Student: An arginine on one helix of this target, a bacterial glyoxalase, meets both acidic and hydrophobic side chains of an 89-residue minibinder. Here is the target: MVHLGNHLKMMLDRSLRVRAREFYHGLLECKVLASPMPDLDLYEFADGVVLGLFIVDDRAAVLSETDHLKAAWLEIKVDDPAAWKARLEAFGVREVAFPDPSRFFFHAPGGQVFRLAPIDGGL

And the starting binder: GDEDLYEYVDIKLDGKLKAVVEYNKKKVVYDVDPDVTDEELDEIVEKVKDALIKEFDLDSVEEPDNPEPEPVPGSENGNPRRFKGKIIK

Computed backbone of the complex, before any changes:
Amino acid sequence: MVHLGNHLKMMLDRSLRVRAREFYHGLLECKVLASPMPDLDLYEFADGVVLGLFIVDDRAAVLSETDHLKAAWLEIKVDDPAAWKARLEAFGVREVAFPDPSRFFFHAPGGQVFRLAPIDGGL
Amino acid sequence: GDEDLYEYVDIKLDGKLKAVVEYNKKKVVYDVDPDVTDEELDEIVEKVKDALIKEFDLDSVEEPDNPEPEPVPGSENGNPRRFKGKIIK
Repeated sequence: MVHLGNHLKMMLDRSLRVRAREFYHGLLECKVLASPMPDLDLYEFADGVVLGLFIVDDRAAVLSETDHLKAAWLEIKVDDPAAWKARLEAFGVREVAFPDPSRFFFHAPGGQVFRLAPIDGGL
Repeated sequence: GDEDLYEYVDIKLDGKLKAVVEYNKKKVVYDVDPDVTDEELDEIVEKVKDALIKEFDLDSVEEPDNPEPEPVPGSENGNPRRFKGKIIK
């Protein structure tokens, strides 16, 4: 049996470190975990999934916003999708166009694509 | 060693996050918003020093040096300023 683990890593340009903290910790209320190394920000979601952001100085080490459309897309699940969509829009996320208008996709700071989904929602 | 575990202090001025501060038992590194003024930086540094003095029961925290690294290259939205200090027991 193989399980997908609860730790994900992504690269983030240093110029966005403060903005990403505002997003993951401030807006999404992730816990900031102590890190085993410098320049690694660990954000824990309520269900125990941890996003690790490697803070880098080389823009060649990160994907552009457009290139994130070609990478893995993630999903955040929330109790009130309409309220959370309003909070995300007020924060200033960029919407990702998607053929089904009932689904909301956006770029987090640094470009990572997330779907906003209800906790009890299906596919 | 024990300095391998890194903790963080987030600094807000007037409700807006201005700095992410990374530290362990020996050193502190400040990543500040690029639009931070010199007066705001002084306030950030004092807040961080007070927090670390209290957390580690210290006599002092060394003033951060002028940035050891150059500004982050290639940012058209401004470069974050990065500062390095030492924690003195």

Which arginine is it?

Tutor: Target R17 fits that description. It forms salt bridges with binder E22 and D31 and lies against binder V20. Target R14, V18 and R21 share its helix, and a target loop running from V32 to D39 adds to the site. All structures and outcomes here are computed predictions, untested by experiment.

Student: In round 1, what happens to binding when the binder carries K18I, E22W and R82H?

Tutor: Predicted binding deteriorates sharply, with no reliable pose. Binder K18 only grazes target V18, but binder E22 pairs with target R17 and hydrogen-bonds to the backbone of target D39, while binder R82 forms a salt bridge with D39. Losing those pairings may be the cause, though the edits cannot be separated. The starting design remains the current lead.

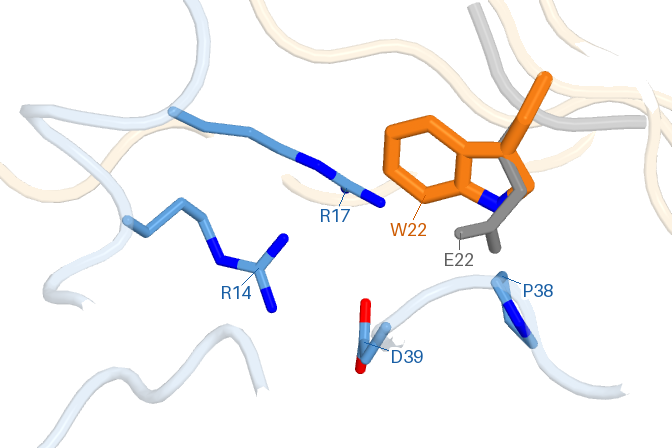
Binder edit E22W is shown with target R14, R17, P38 and D39, with the old side chain gray, the new one orange and target residues blue. These views use one predicted model apiece and draw its polar contacts as dashes; some don't hold up in repeat predictions, and the text doesn't count them.

Student: Does V20F, in round 2, improve recognition of the target?

Tutor: Yes, predicted recognition improves. On the binder's second strand, phenylalanine rests against target R17, V18 and R21, just as valine does. The ring probably covers more of the greasy surface formed by V18 and the arginines' hydrocarbon stems. Binder L5 also gains contact with target P36. V20F is carried forward.

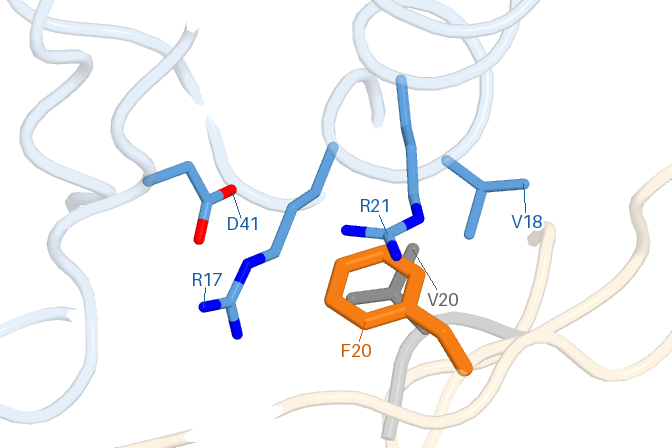
Binder edit V20F is shown with target R17, V18, R21 and D41.

Student: For round 3, is E3Y a gain, a loss or neutral for binding?

Tutor: A predicted loss, so it is dropped. Neither side chain at this binder loop position touches the target consistently, and the contacts leave the result unexplained.

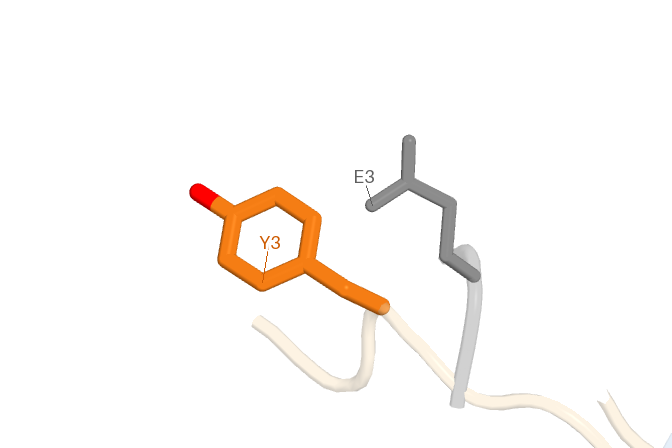
Binder edit E3Y is shown, with no target residue close enough to draw.

Student: Does round 4, with L5K, D31K and P73A, outperform the current lead?

Tutor: No, it is predicted to underperform badly and cannot be placed reliably. In the current lead, binder L5 leans on target A34 and P36, binder D31 bridges to target R14 and R17, and binder P73 has no lasting contact. A lysine facing those arginines plausibly repels them, but the other edits may share the blame.

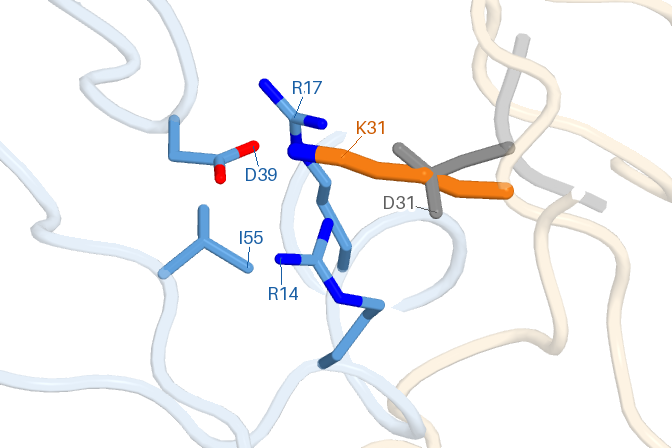
Binder edit D31K, laid onto the earlier pose, is shown with target R14, R17, D39 and I55.

Student: Would you expect L17I, A19L and F20I in round 5 to destabilise the complex?

Tutor: Yes, severe destabilisation is predicted, and no clear pose emerges. All three sit on the binder's second strand. Binder L17 contacts target V18, R21 and E22, binder A19 brushes target V18, and binder F20 covers target R17, V18 and R21. The replacements are still hydrophobic, which suggests that this helix needs a particular shape as well.

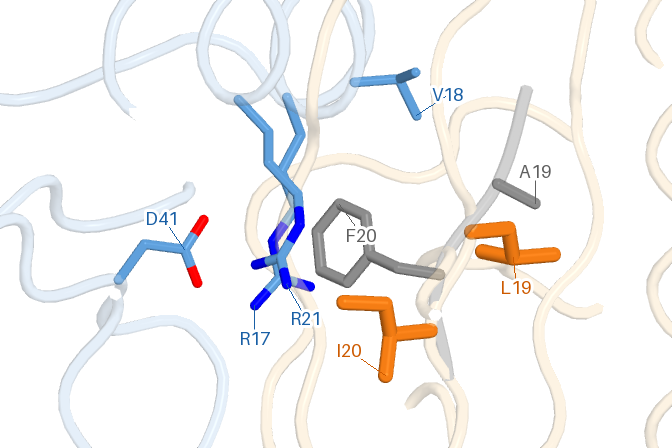
Binder edits F20I and A19L, laid onto the earlier pose, are shown with target R17, V18, R21 and D41.

Student: Can you tell me whether P64I damages the interface in round 6?

Tutor: Yes, modelled binding suffers greatly, leaving no trustworthy pose. Binder P64 sits in a loop without regular target contact, so contacts offer no explanation. Proline's rigid backbone might help hold the fold.

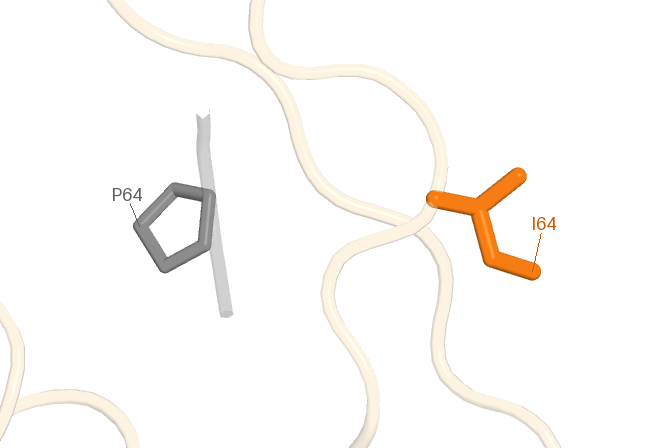
Binder edit P64I is laid onto the earlier pose, with no target residue close enough to draw.

Student: What happens to binding with D4E, V32E and R81K in round 7?

Tutor: It is predicted to fall steeply, and the placement becomes uncertain. Beforehand, binder D4 skims target S35 and P36, binder V32 skims target V18, and binder R81 makes no consistent contact. Such light contacts explain little, although putting a charge in place of a strand valine could disturb the binder's sheet. The current lead still carries only V20F.

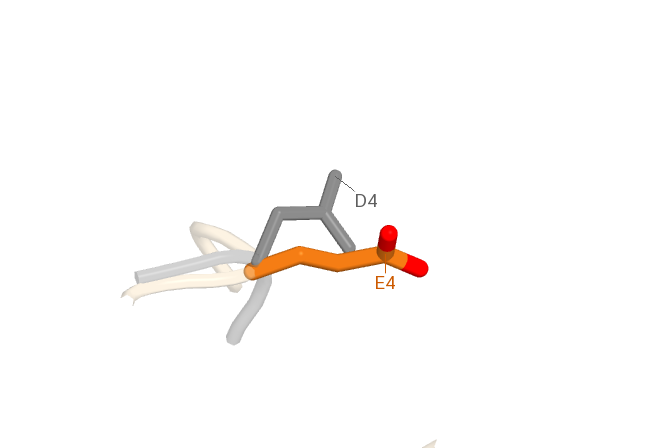
Binder edit D4E is shown, with no target residue close enough to draw.

Student: Do Y6H, F20T and D31Y improve recognition in round 8?

Tutor: No, predicted recognition is far worse, with no dependable pose. Binder Y6 lies along target M37 and P38 and forms a backbone-to-backbone hydrogen bond with target S35. Histidine could keep that bond but offers less surface. The variant also gives up binder F20's ring and D31's salt bridges to target R14 and R17, so several losses may combine.

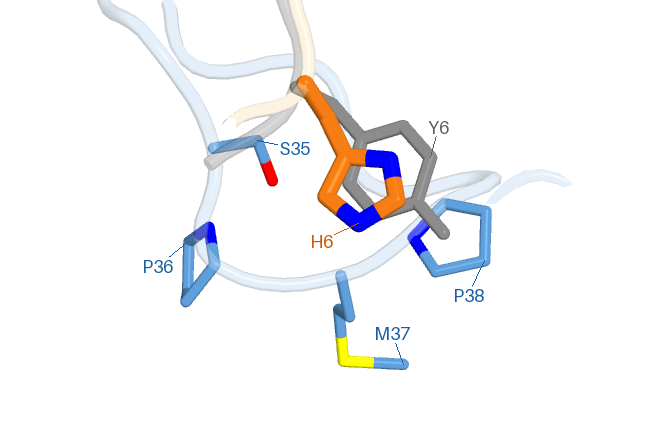
Binder edit Y6H, laid onto the earlier pose, is shown with target S35, P36, M37 and P38.

Student: How would you label round 9, with V28G, D33E and E43D: gain, loss or neutral?

Tutor: A predicted gain, and all three edits enter the current lead. On the third strand, binder D33 touches target V18, whereas the longer E33 forms salt bridges with target R14 and R17. Binder D31 loses its own bridges to them, and binder Y6 adds packing against target S35 and P36. Binder positions 28 and 43 have no stable target contact before or after. Glutamate's reach is a plausible explanation, but this round does not isolate it.

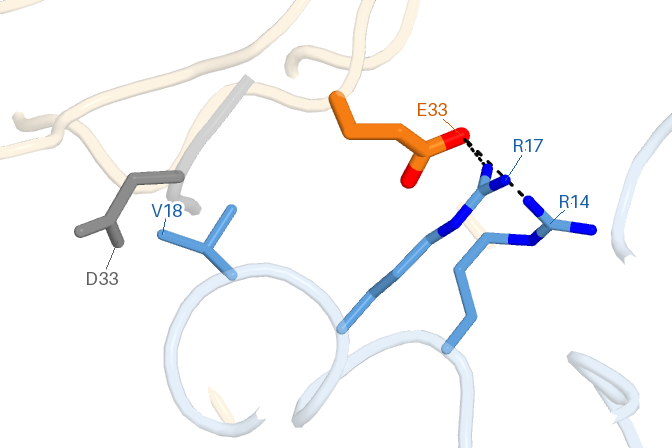
Binder edit D33E is shown with target R14, R17 and V18, with the old binder laid onto the new pose.

Student: Does P34M outperform the current lead in round 10?

Tutor: Yes, it is predicted to bind better, and it is kept. Binder P34, on the third strand, has no persistent contact, and methionine only grazes target V18. Elsewhere, binder D10 gains a hydrogen bond to target H25, binder V72 and P80 settle against target S15, and binder L17 leaves target V18. Removing proline may relax the strand and let the interface adjust.

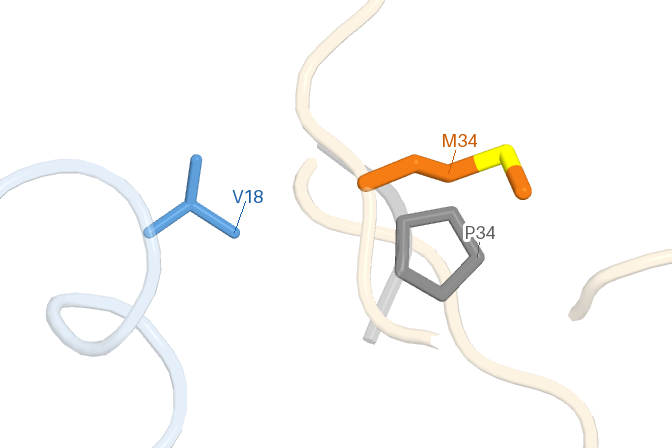
Binder edit P34M is shown with target V18.

Student: Would you expect E62D in round 11 to destabilise the complex?

Tutor: No, computed stability stays about the same. This binder loop position keeps its charge and engages the target with neither side chain. The edit is not adopted.

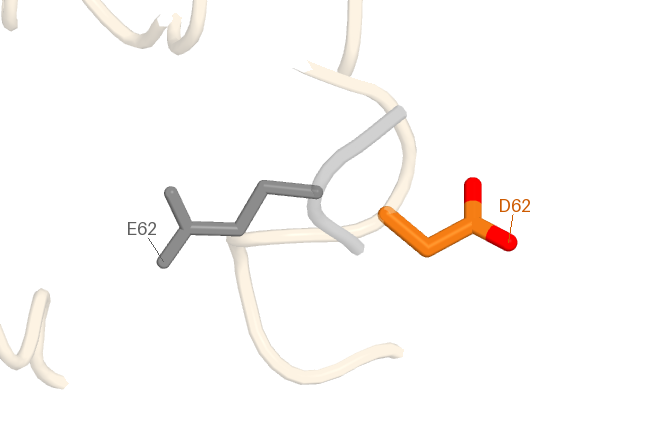
Binder edit E62D is shown, with no target residue close enough to draw.

Student: Can you tell me whether Y8I, F20W and E22I damage the interface in round 12?

Tutor: Yes, predicted binding suffers heavily. On the first strand, binder Y8 touches target V32 and hydrogen-bonds to the backbone of target L40, while isoleucine, lacking the hydroxyl, meets target R21 instead. Binder I22 merely brushes target R17 and P38, losing glutamate's salt bridge and its hydrogen bond to the target D39 backbone. Binder W20 keeps phenylalanine's partners, but binder D10 loses its bond to target H25. The missing polar bonds probably matter, though tryptophan's bulk may too.

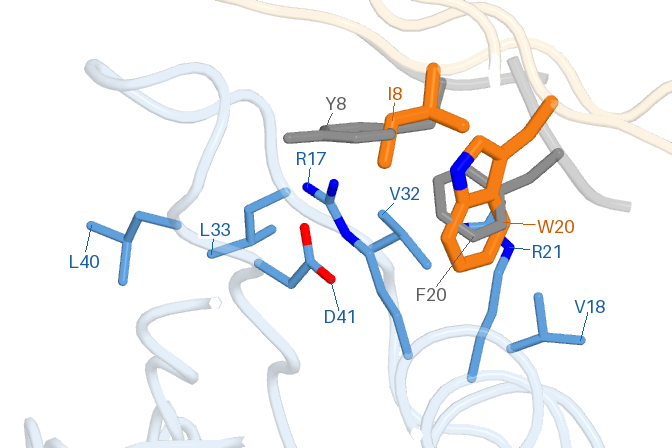
Binder edits Y8I and F20W are shown with target R17, V18, R21, V32, L33, L40 and D41.

Student: What happens to binding in round 13, with K12Y, D31H and F83L?

Tutor: It is predicted to stay about level, so the current lead stands. Binder positions 12 and 83 remain without steady contact. Binder D31 now sits near the like-charged target D39, and histidine there makes no lasting contact. That acid seems dispensable once binder E33 serves the arginines.

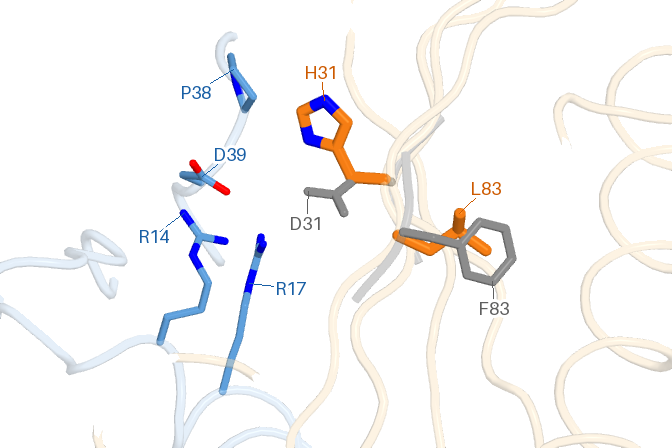
Binder edits D31H and F83L are shown with target R14, R17, P38 and D39.

Student: Does E3Y improve recognition when it returns in round 14?

Tutor: No, predicted recognition is essentially unaffected, and the edit is left out. Again, neither side chain holds on to the target. The same edit is a loss in round 3, so its effect appears to depend on the rest of the binder.

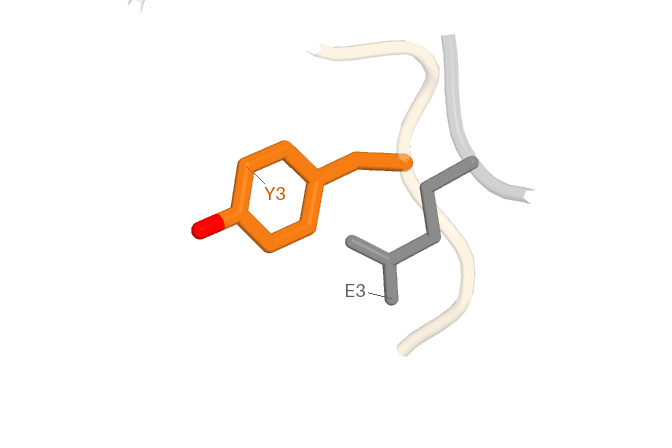
Binder edit E3Y is shown, with no target residue close enough to draw.

Student: Is E33R in round 15 a gain, a loss or neutral?

Tutor: A large predicted loss, with no credible pose. Binder E33 forms salt bridges with target R14 and R17. Arginine removes that attraction and presumably adds repulsion, and as a lone edit it points directly at this position.

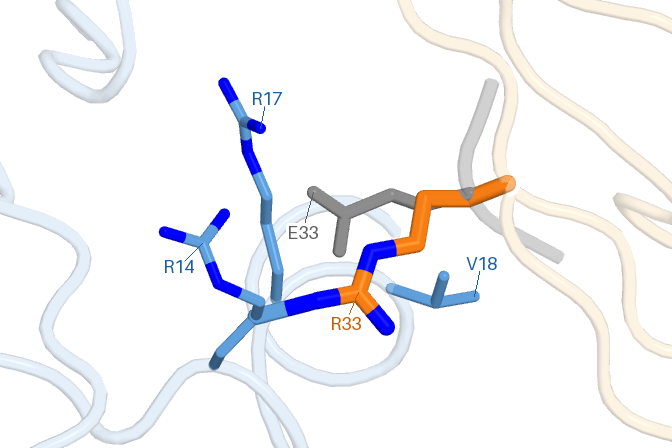
Binder edit E33R is shown with target R14, R17 and V18.

Student: Does F20L outperform the current lead in round 16?

Tutor: No, it is predicted to bind far worse and finds no convincing pose. Binder F20 spans target R17, V18 and R21, and leucine probably cannot mimic its flat face. Size alone is not the explanation, since the smaller valine supports a pose in the starting design. Shape and suitability for a strand may both count.

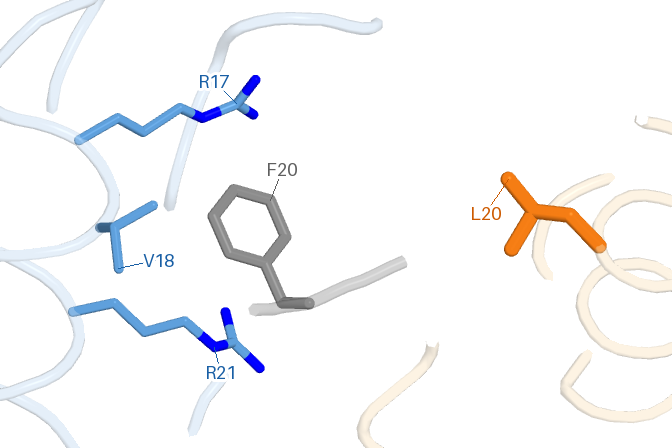
Binder edit F20L, laid onto the earlier pose, is shown with target R17, V18 and R21.

Student: Which design is best overall?

Tutor: The one from round 10, carrying V20F, V28G, D33E, P34M and E43D. It is predicted to bind far better than the start, with a confidently modelled interface. Its sequence is: GDEDLYEYVDIKLDGKLKAFVEYNKKKGVYDVEMDVTDEELDDIVEKVKDALIKEFDLDSVEEPDNPEPEPVPGSENGNPRRFKGKIIK

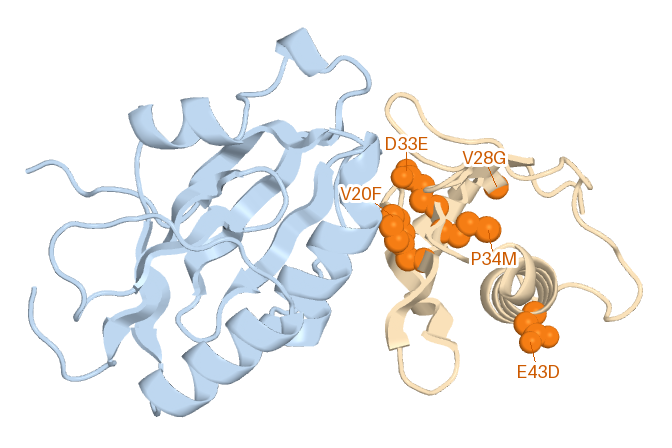
The whole final complex is shown with the target pale blue, the binder pale orange and side chains that differ from the start as orange spheres.

Student: So what does this target want from a binder?

Tutor: The predictions favor a hydrophobic patch surrounded by acids. Phenylalanine at binder position 20 covers target R17, V18 and R21, with binder L17 alongside. Binder E33 pairs with target R14 and R17, binder E22 with target R17, and binder D10 with target R21 and H25. Tyrosines hold the other side, binder Y6 along target S35 to P38, and binder Y8 against target V32 and the L40 backbone.

Single edits argue most clearly against leucine at binder position 20, arginine at 33 and isoleucine in place of P64, and they favor methionine over proline at 34. The case for keeping binder Y6, Y8, D10, L17 and E22 is less direct, resting on modelled contacts and, except for D10, on combined edits.